The target is a C-GCAxxG-C-C family (seleno)protein from an unclassified Butyrivibrio, possibly a single domain of it.

Target sequence: MKRESDGIYMNEMEKIARENHHNGNNCSVSLAMAFAEKLGVTHEEAKKIVPAPRSIDGKCGGYLSVVAMLEKLGIDKAGEYERMFLEKNGSLYCKELIASRAGTGRTCNDIVGEAAAMFDELIRNS

Starting minibinder sequence: SELKEMLEIAYEGYKKSGKLEAFLEDAMDIVRMDAFSEEEKKEGIAVVAELMPEMKEYLKKKAAQQ

This is the structural model for those sequences.
Amino acid sequence: MKRESDGIYMNEMEKIARENHHNGNNCSVSLAMAFAEKLGVTHEEAKKIVPAPRSIDGKCGGYLSVVAMLEKLGIDKAGEYERMFLEKNGSLYCKELIASRAGTGRTCNDIVGEAAAMFDELIRNS
Amino acid sequence: SELKEMLEIAYEGYKKSGKLEAFLEDAMDIVRMDAFSEEEKKEGIAVVAELMPEMKEYLKKKAAQQ
């Protein structure tokens, strides 16, 4: 039985990132806090590693923070991650993401959780 | 403001898709996805409040179609 193949079971890192976001943290901080232990740093150090949402060309905090965390770990998969993000979401930019998902039932919390799951998979396969 | 612009983009999408009843949840997530000041967040909440009368009319209209 594969963990990712269970239809009910959500990735543990996705659960943590979604909860952080629900508790009032922005997208970038939510991901940083979730992965601090895997990065080998404290929560406060992790928050300093990730860019603020929209701080680079108006891009999504979920995208920006995963790129920064891959770089911190020395994992050369930012291009692969970008392709995965674009395939799932259709854009890197917050306004386009909002426009495309409005009325679908997807929210920023979903973007955060999915980014966590994508990143967790990339680090497990690295 | 940028937050106001983003909320208006989302509102128009929910209105166009006929799912305006779900807008509020996305609006609150939008407020949280960017590093906005407390003043900007108050502005965002006020934008949502200004849209609430239209949301009520939408729901009444939708119910009348049944």

Every structure and every effect on binding described here is computed, not measured, and rests on how a structure prediction model judges the interface.

What follows from the binder substitutions Glu5→Arg/Ala10→Lys/Ile30→Ser? Glu5 forms a salt bridge with the target's Lys95, Ala10 grazes its Ile98 and Ala102, and Ile30 packs against its Ile98.

The result is a large predicted loss, with no reliable binding pose, so the starting design remains the parent sequence. Positive charges near the target's Lys95 and Arg101 may be repelled, and serine offers little hydrophobic surface.

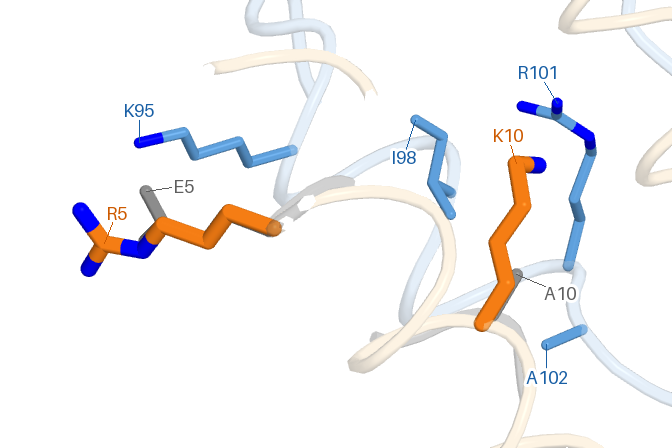
Ala10→Lys and Glu5→Arg, overlaid on the parent pose near target Lys95, Ile98, Arg101 and Ala102, with old side chains gray, new ones orange and target residues blue. The close-ups each come from a single predicted structure, whose polar contacts are dashed; the description keeps to bonds found in a majority of the models.

How does Ile9→Tyr/Ala10→Gly/Asp29→Glu fare? Ile9 rests on the target's Lys95, Ile98 and Ala99, Ala10 brushes the same helix, and Asp29 lies against the target's His21 and Cys108.

This candidate is far inferior by the score and cannot be placed with confidence. Tyrosine may crowd the site, glycine may loosen the binder's first helix, and glutamate may overreach.

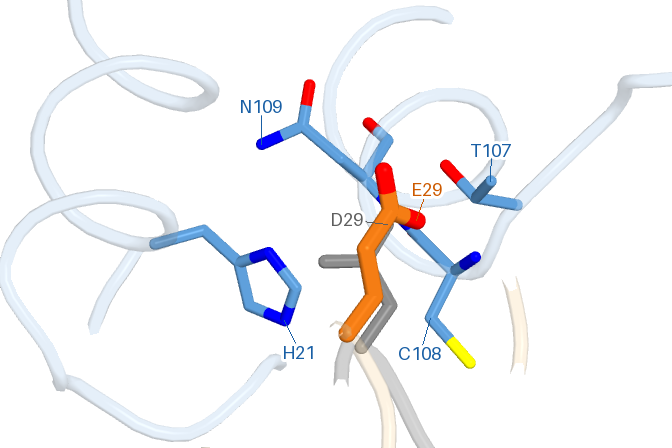
Asp29→Glu, overlaid on the parent pose near target His21, Thr107, Cys108 and Asn109.

What about Ala10→Leu/Asp26→Glu, where Ala10 only skims the target and Asp26 makes a salt bridge with the target's Arg101?

Predicted binding is about unchanged, and the parent sequence stays. In a shifted pose, Leu10 packs on target Ile98, Glu26 on Thr107, and the binder's Ser17 on Gly103. The added packing may offset the missing salt bridge.

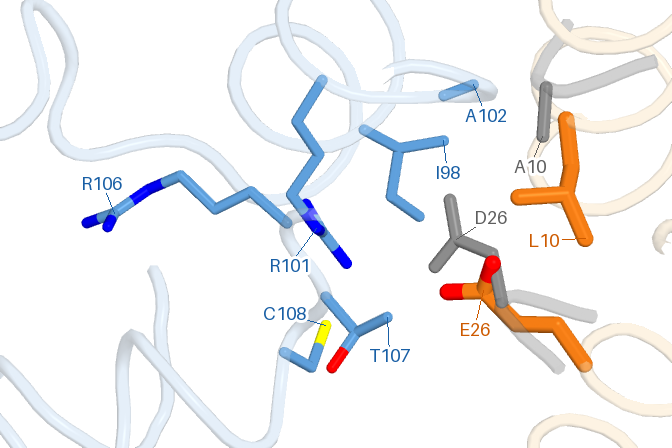
Asp26→Glu and Ala10→Leu beside target Ile98, Arg101, Ala102 and Thr107.

What does Ser17→Tyr/Asp26→Phe/Met33→Trp do? Ser17 lightly touches the target's Gly103, Asp26 pairs with its Arg101, and Met33, in a binder loop, leans on its Cys94.

It is predicted to weaken binding, and the pose becomes uncertain. Three aromatic rings may be too bulky here, and phenylalanine cannot balance the arginine's charge.

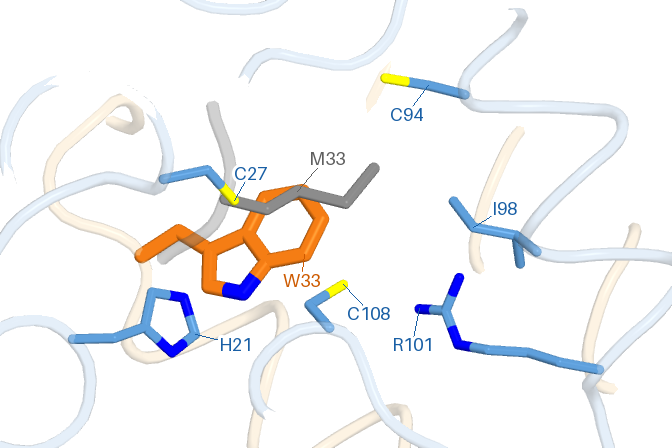
Met33→Trp, overlaid on the parent pose near target His21, Cys27, Cys94 and Ile98.

Does Tyr14→Ala/Lys19→Gln/Asp34→Glu make a difference? Tyr14 covers the target's Ala102 and Gly103, Lys19 hydrogen-bonds to that glycine's backbone, and Asp34 grazes the target's Asn26 and Pro53.

The candidate is level with the parent sequence by the score and is not kept. Ala14 and Gln19 make only faint contact, but Glu34 hydrogen-bonds to target Ser28. The binder's Asp26 also bonds to the backbone of target Cys108, and its Ser17 packs on Gly103, so gains and losses may cancel.

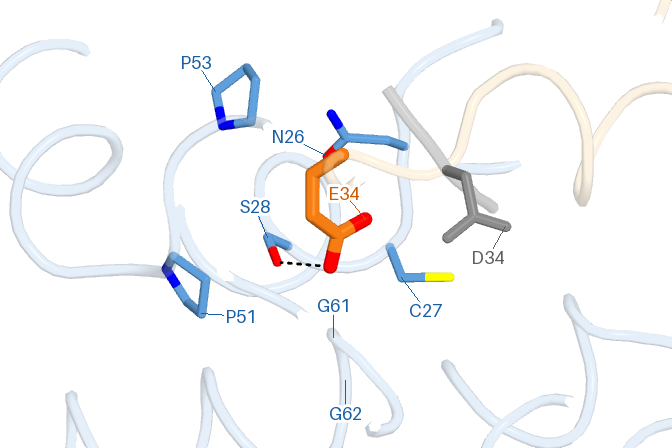
Asp34→Glu beside target Asn26, Cys27, Ser28 and Pro53.

What comes of Glu2→Ala/Ile9→Met? Glu2 packs against the target's Lys95 and forms a salt bridge with it, while Ile9 sits on its Lys95, Ile98 and Ala99.

The pair makes a poorer predicted binder, without a dependable pose. A charge pair is removed, and flexible methionine may fit the target helix less snugly than branched isoleucine.

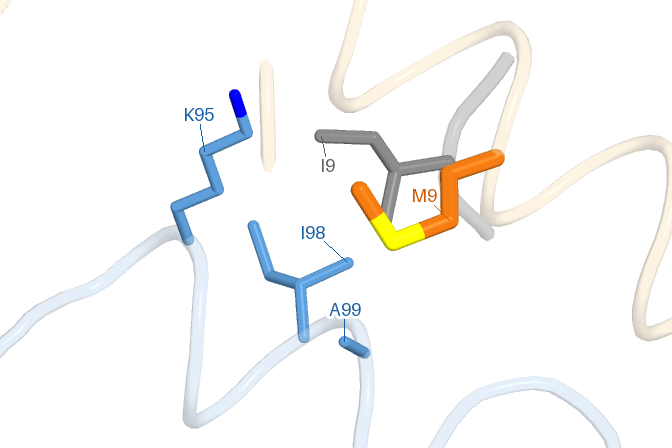
Ile9→Met beside target Lys95, Ile98 and Ala99.

And Ile9→Asp/Asp26→Glu, which changes the residue lying on the target's Ile98 and Ala99 and the partner of its Arg101?

Binding is predicted to weaken sharply, and no convincing pose emerges. Glu26 is tolerated alongside Leu10, so suspicion falls on Asp9, which puts a charge against a largely hydrophobic patch.

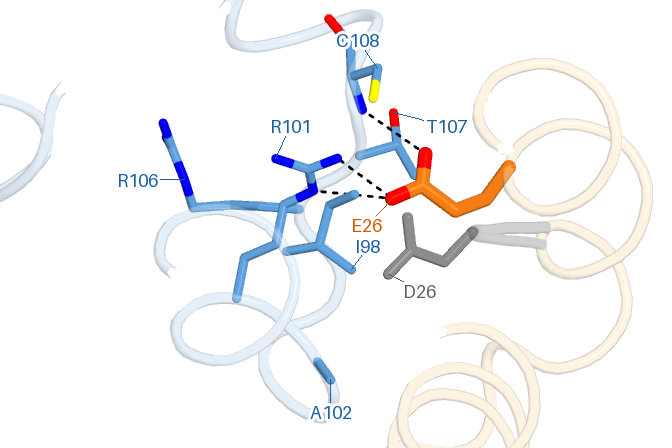
Asp26→Glu beside target Arg101, Arg106, Thr107 and Cys108.

Where does Glu5→Gln/Tyr14→Thr lead? Glu5 pairs with the target's Lys95, and Tyr14 lies over its Ala102 and Gly103.

It leads to a predicted loss and an unresolved pose. Since an even smaller residue at position 14 is tolerated in another candidate, neutralizing Glu5 is a plausible cause, though threonine also suits helices poorly.

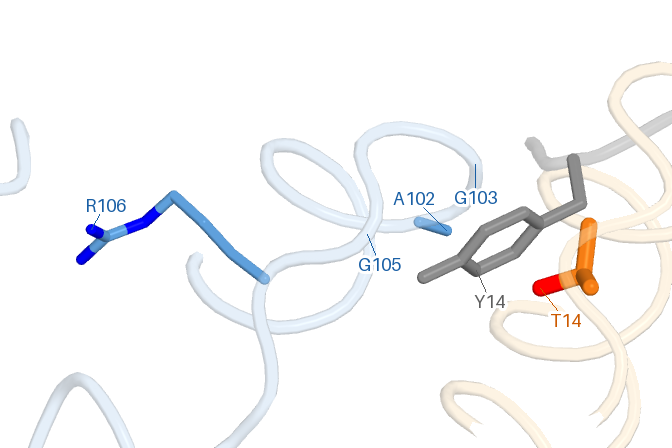
Tyr14→Thr beside target Ala102, Gly103, Gly105 and Arg106.

What is the effect of Lys15→Pro/Met33→Gln/Ser37→Asp/Val47→Phe? Of the four original residues, only Met33 steadily touches the target, at Cys94.

The candidate is inferior by the score, and its placement is unclear. The binder's own fold may suffer, since proline disrupts helical hydrogen bonding and phenylalanine needs more room than valine.

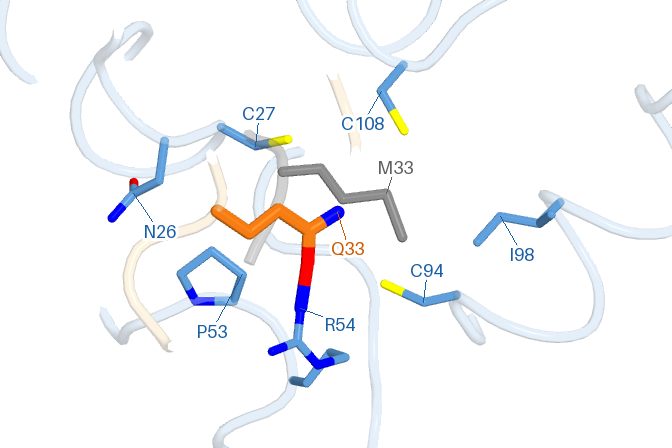
Met33→Gln beside target Cys27, Pro53, Arg54 and Cys94.

How does Tyr14→Trp/Lys16→Gln/Leu24→Phe/Asp34→His compare? Tyr14 packs on the target's Ala102 and Gly103, Asp34 skims its Asn26 and Pro53, and the other two make no lasting contact.

It is an equivalent predicted binder, so the parent sequence stands. Trp14 keeps the tyrosine's partners, while His34 packs on target Cys94 and hydrogen-bonds through its backbone to Arg54. As the pose shifts, the binder's Met33 trades target Cys94 for His21 and its Phe36 meets Pro53 and Arg54, apparently an even exchange.

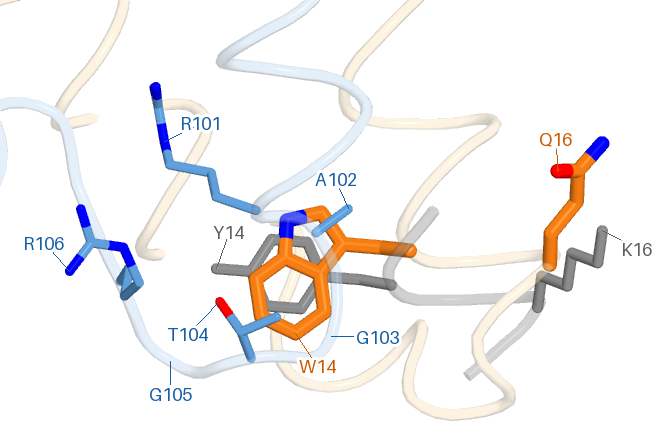
Tyr14→Trp and Lys16→Gln, shown with target Arg101 through Arg106.

What happens with Gly13→Thr/Asp29→Asn/Met33→Phe/Ala35→Pro? On the target, Gly13 brushes Ala102, Asp29 presses against His21 and Cys108, Met33 contacts Cys94, and Ala35 grazes Pro53.

A predicted loss follows, with no trustworthy pose. Threonine could crowd the close approach that glycine allows, and proline could bend the binder's loop, but no single cause can be isolated.

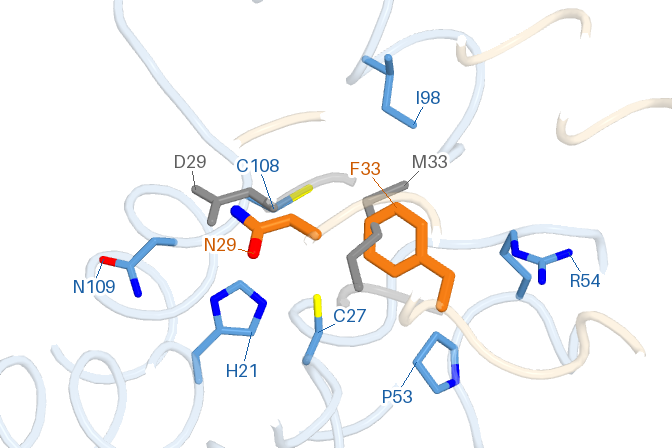
Met33→Phe and Asp29→Asn beside target His21, Pro53, Ile98 and Cys108.

How about Glu2→Tyr/Glu5→Ile/Ser17→Gln? Both glutamates form salt bridges with the target's Lys95, and Ser17 just reaches its Gly103.

This is a poorer predicted binder that settles into no clear pose. The likely reason is that the lysine loses both of its acidic partners at once.

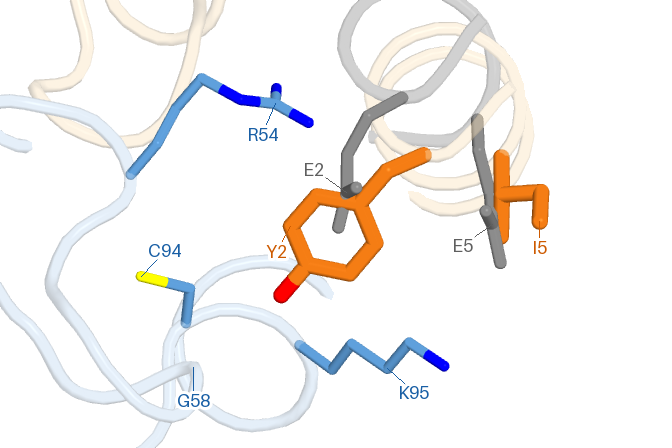
Glu2→Tyr and Glu5→Ile beside target Arg54, Gly58, Cys94 and Lys95.

What does Glu2→Ala/Tyr14→Asn/Arg32→Gln bring? Glu2 pairs with the target's Lys95, Tyr14 covers its Ala102 and Gly103, and Arg32 skims its His21, Gly24, Asn25 and Asn26.

There is essentially no predicted change, and the candidate is set aside. Ala2 loses contact and Gln32 grazes target Gly24, while Asn14 packs on Ala102 and hydrogen-bonds to the Gly103 backbone. The pose shifts, bringing the binder's Ser17, Lys19 and Ala22 onto target Gly103 and Gly105. Glu2 thus looks dispensable, which points toward Met9 in the earlier Glu2→Ala/Ile9→Met loss.

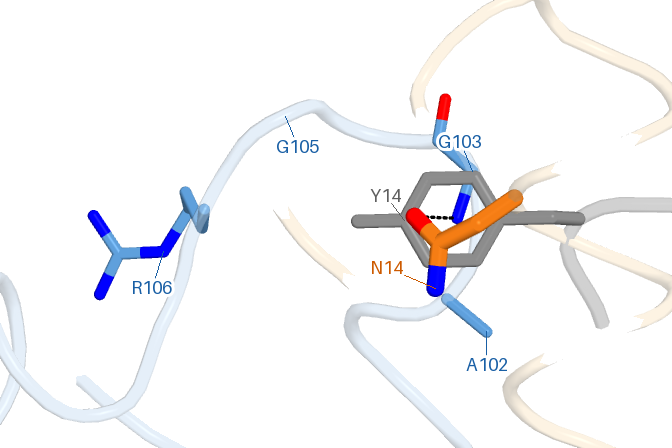
Tyr14→Asn beside target Ala102, Gly103, Gly105 and Arg106.

What if the substitutions are Glu2→Arg/Arg32→Ile? Again, Glu2 is paired with the target's Lys95, and Arg32 lies loosely by its His21 and the Gly24 loop.

The candidate is superior by the score and becomes the parent sequence. Arg2 only grazes target Asp57 and Gly58, and Ile32 the Gly24 loop, so their own contacts do not explain the gain. A shift in pose may: although the binder's Met33 leaves target Cys94, its Tyr14 now packs on Gly105 and hydrogen-bonds to Arg101 and the Arg106 backbone.

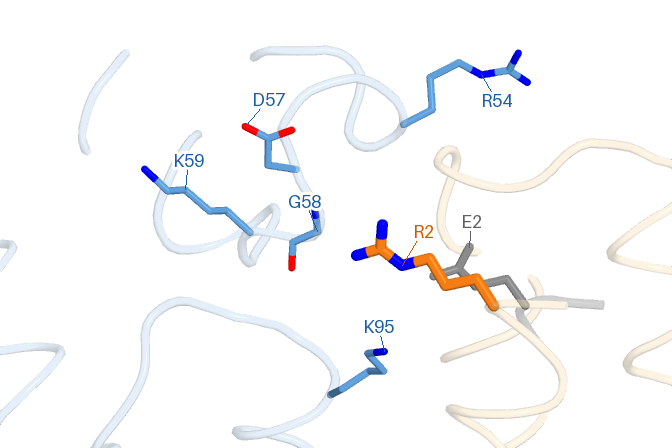
Glu2→Arg beside target Arg54, Asp57, Gly58 and Lys95.

What results from Arg2→Glu/Tyr14→Phe/Ile32→Arg/Val48→Ala? Arg2 and Ile32 touch the target lightly and Val48 has no steady contact. Tyr14 packs on the target's Ala102 and Gly105 and bonds to its Arg101 and Arg106.

These substitutions are predicted to strengthen binding and are carried forward. Phe14 lacks the hydroxyl but spreads across target Ala102, Gly105, Arg106 and Thr107. Glu2 returns to target Lys95, Arg32 hydrogen-bonds to the Gly24 backbone, and the binder's Ser17 to that of Gly105. Only Phe14 and Ala48 now differ from the start, and Ala48 stays off the interface, so the ring's packing is the likelier explanation.

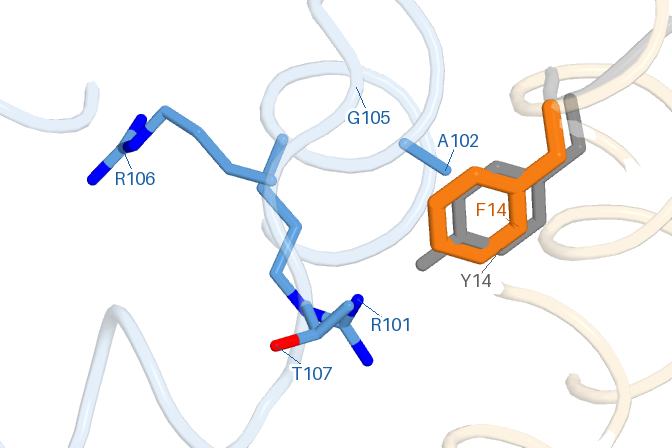
Tyr14→Phe beside target Arg101, Ala102, Gly105, Arg106 and Thr107.

How does the new parent sequence respond to Ile9→Phe/Phe14→Asp? Ile9 rests on the target's Lys95, Ile98 and Ala99, and Phe14 on its Ala102 and the Gly105 to Thr107 stretch.

The predicted loss is large, and the pose is no longer credible. Aspartate probably cannot replace the ring's broad contact, while phenylalanine may be oversized at position 9.

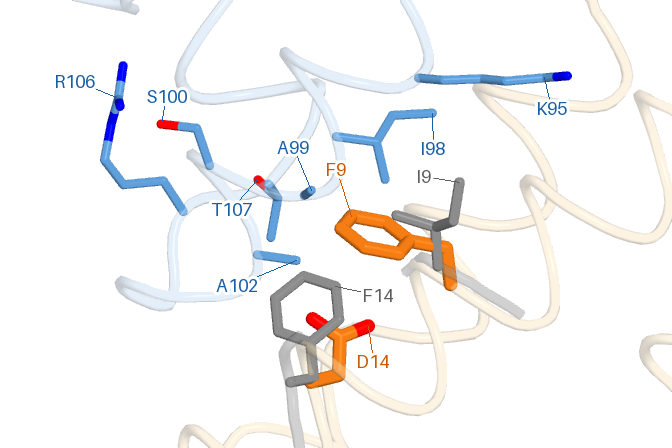
Phe14→Asp and Ile9→Phe, overlaid on the parent pose near target Lys95, Ile98, Ala102 and Thr107.

What about Ala10→Leu/Asp26→Asn? Ala10 brushes the target's Ile98 and Ala102. Asp26 now pairs with its Arg101, packs on its Thr107 and hydrogen-bonds to its Cys108 backbone.

This is a much poorer predicted binder, with no well-defined pose. Leu10 is tolerated with Glu26 in the starting design, so losing the negative charge may be the problem, although leucine could also fit this pose less well.

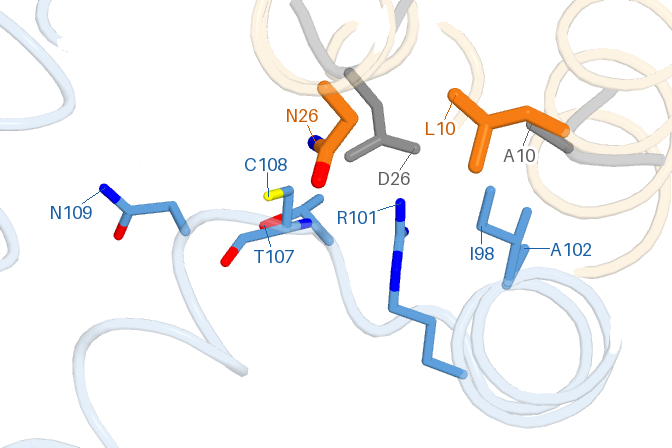
Asp26→Asn and Ala10→Leu, overlaid on the parent pose near target Ile98, Arg101, Thr107 and Cys108.

What do Met6→Arg/Ala22→Leu/Val47→Ile do together? Met6 lies against the target's Lys95 and Ile98, Ala22 just meets its Thr107, and Val47 makes no steady contact.

They yield a predicted gain and form the next parent sequence. Arg6 packs on target Cys94 and Ile98, presumably through its hydrocarbon stem, and Leu22 packs on Thr107. The binder's Glu2 regains its salt bridge with target Lys95 and its Asp34 bonds to Ser28. These additions seem to outweigh the contacts that binder Ser17 and Met33 lose with target Gly105 and Arg54.

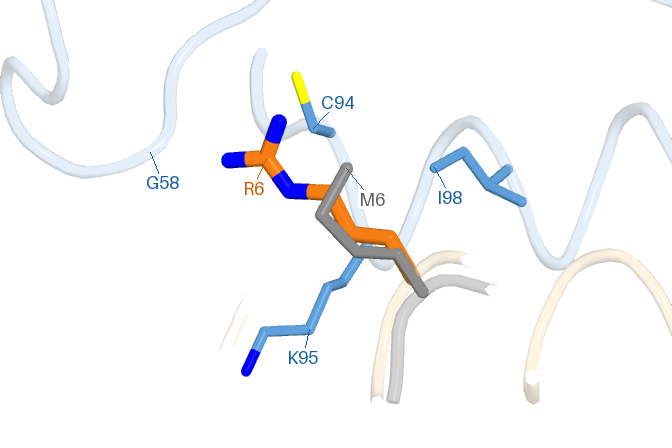
Met6→Arg beside target Gly58, Cys94, Lys95 and Ile98.

What comes of Ile9→Asp/Asp34→Ser/Phe36→Gln? On the target, Ile9 packs against Lys95, Ile98 and Ala99, Asp34 hydrogen-bonds to Asn26 and Ser28 and rests on Ala52, and Phe36 grazes Arg54.

The candidate is inferior by the score and is dropped. Ser34 and Gln36 both engage target Arg54, but Asp9 hardly reaches the target helix. Both salt bridges to target Lys95 disappear, as does Arg6's contact with Cys94, suggesting that the binder's first helix loosens without its isoleucine.

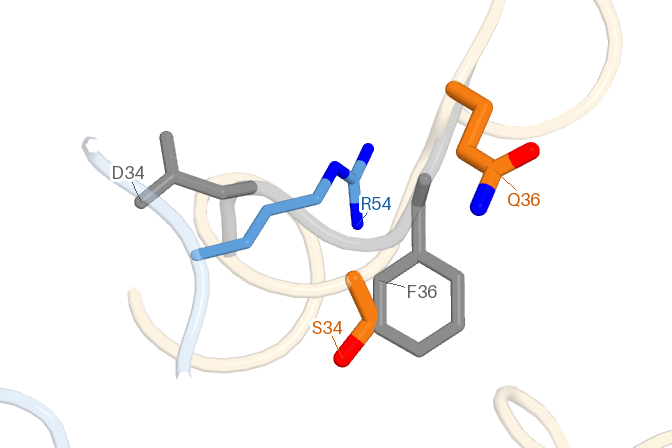
Asp34→Ser and Phe36→Gln near target Arg54, with the parent binder overlaid on the new pose.

Which design is best overall? It is the starting design with Met6→Arg/Tyr14→Phe/Ala22→Leu/Val47→Ile/Val48→Ala, a far better predicted binder with a confidently modelled interface.

Final sequence: SELKERLEIAYEGFKKSGKLELFLEDAMDIVRMDAFSEEEKKEGIAIAAELMPEMKEYLKKKAAQQ

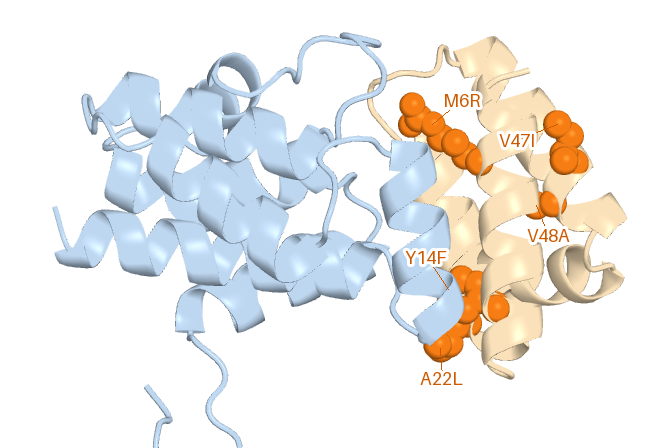
The final complex, with the target pale blue, the binder pale orange, and side chains that differ from the start as orange spheres.

So what does this target want from a binder? The predictions favor hydrophobic cover for the target helix around Ile98, supplied by the binder's Ile9, Ile30 and the stem of Arg6. Every candidate that replaces Ile9 fares worse, though always alongside other substitutions. Against the target's Ala102 to Thr107 segment, they favor Phe14 and Leu22, although position 14 tolerates several other side chains.

Acidic residues are favored opposite the target's positive charges: Glu5 and the more expendable Glu2 for Lys95, and Asp26 for Arg101. The binder's Asp29 packs on target His21 and Cys108, while its Glu25, Arg32 and Asp34 hydrogen-bond along the target's His22 to Ser28 stretch. With the caution that the substitutions come in groups, the predictions argue against a charged or aromatic residue at binder position 9, losing the acid at 5 or 26, a small polar residue at 30, and proline or glycine newly placed in the first helix.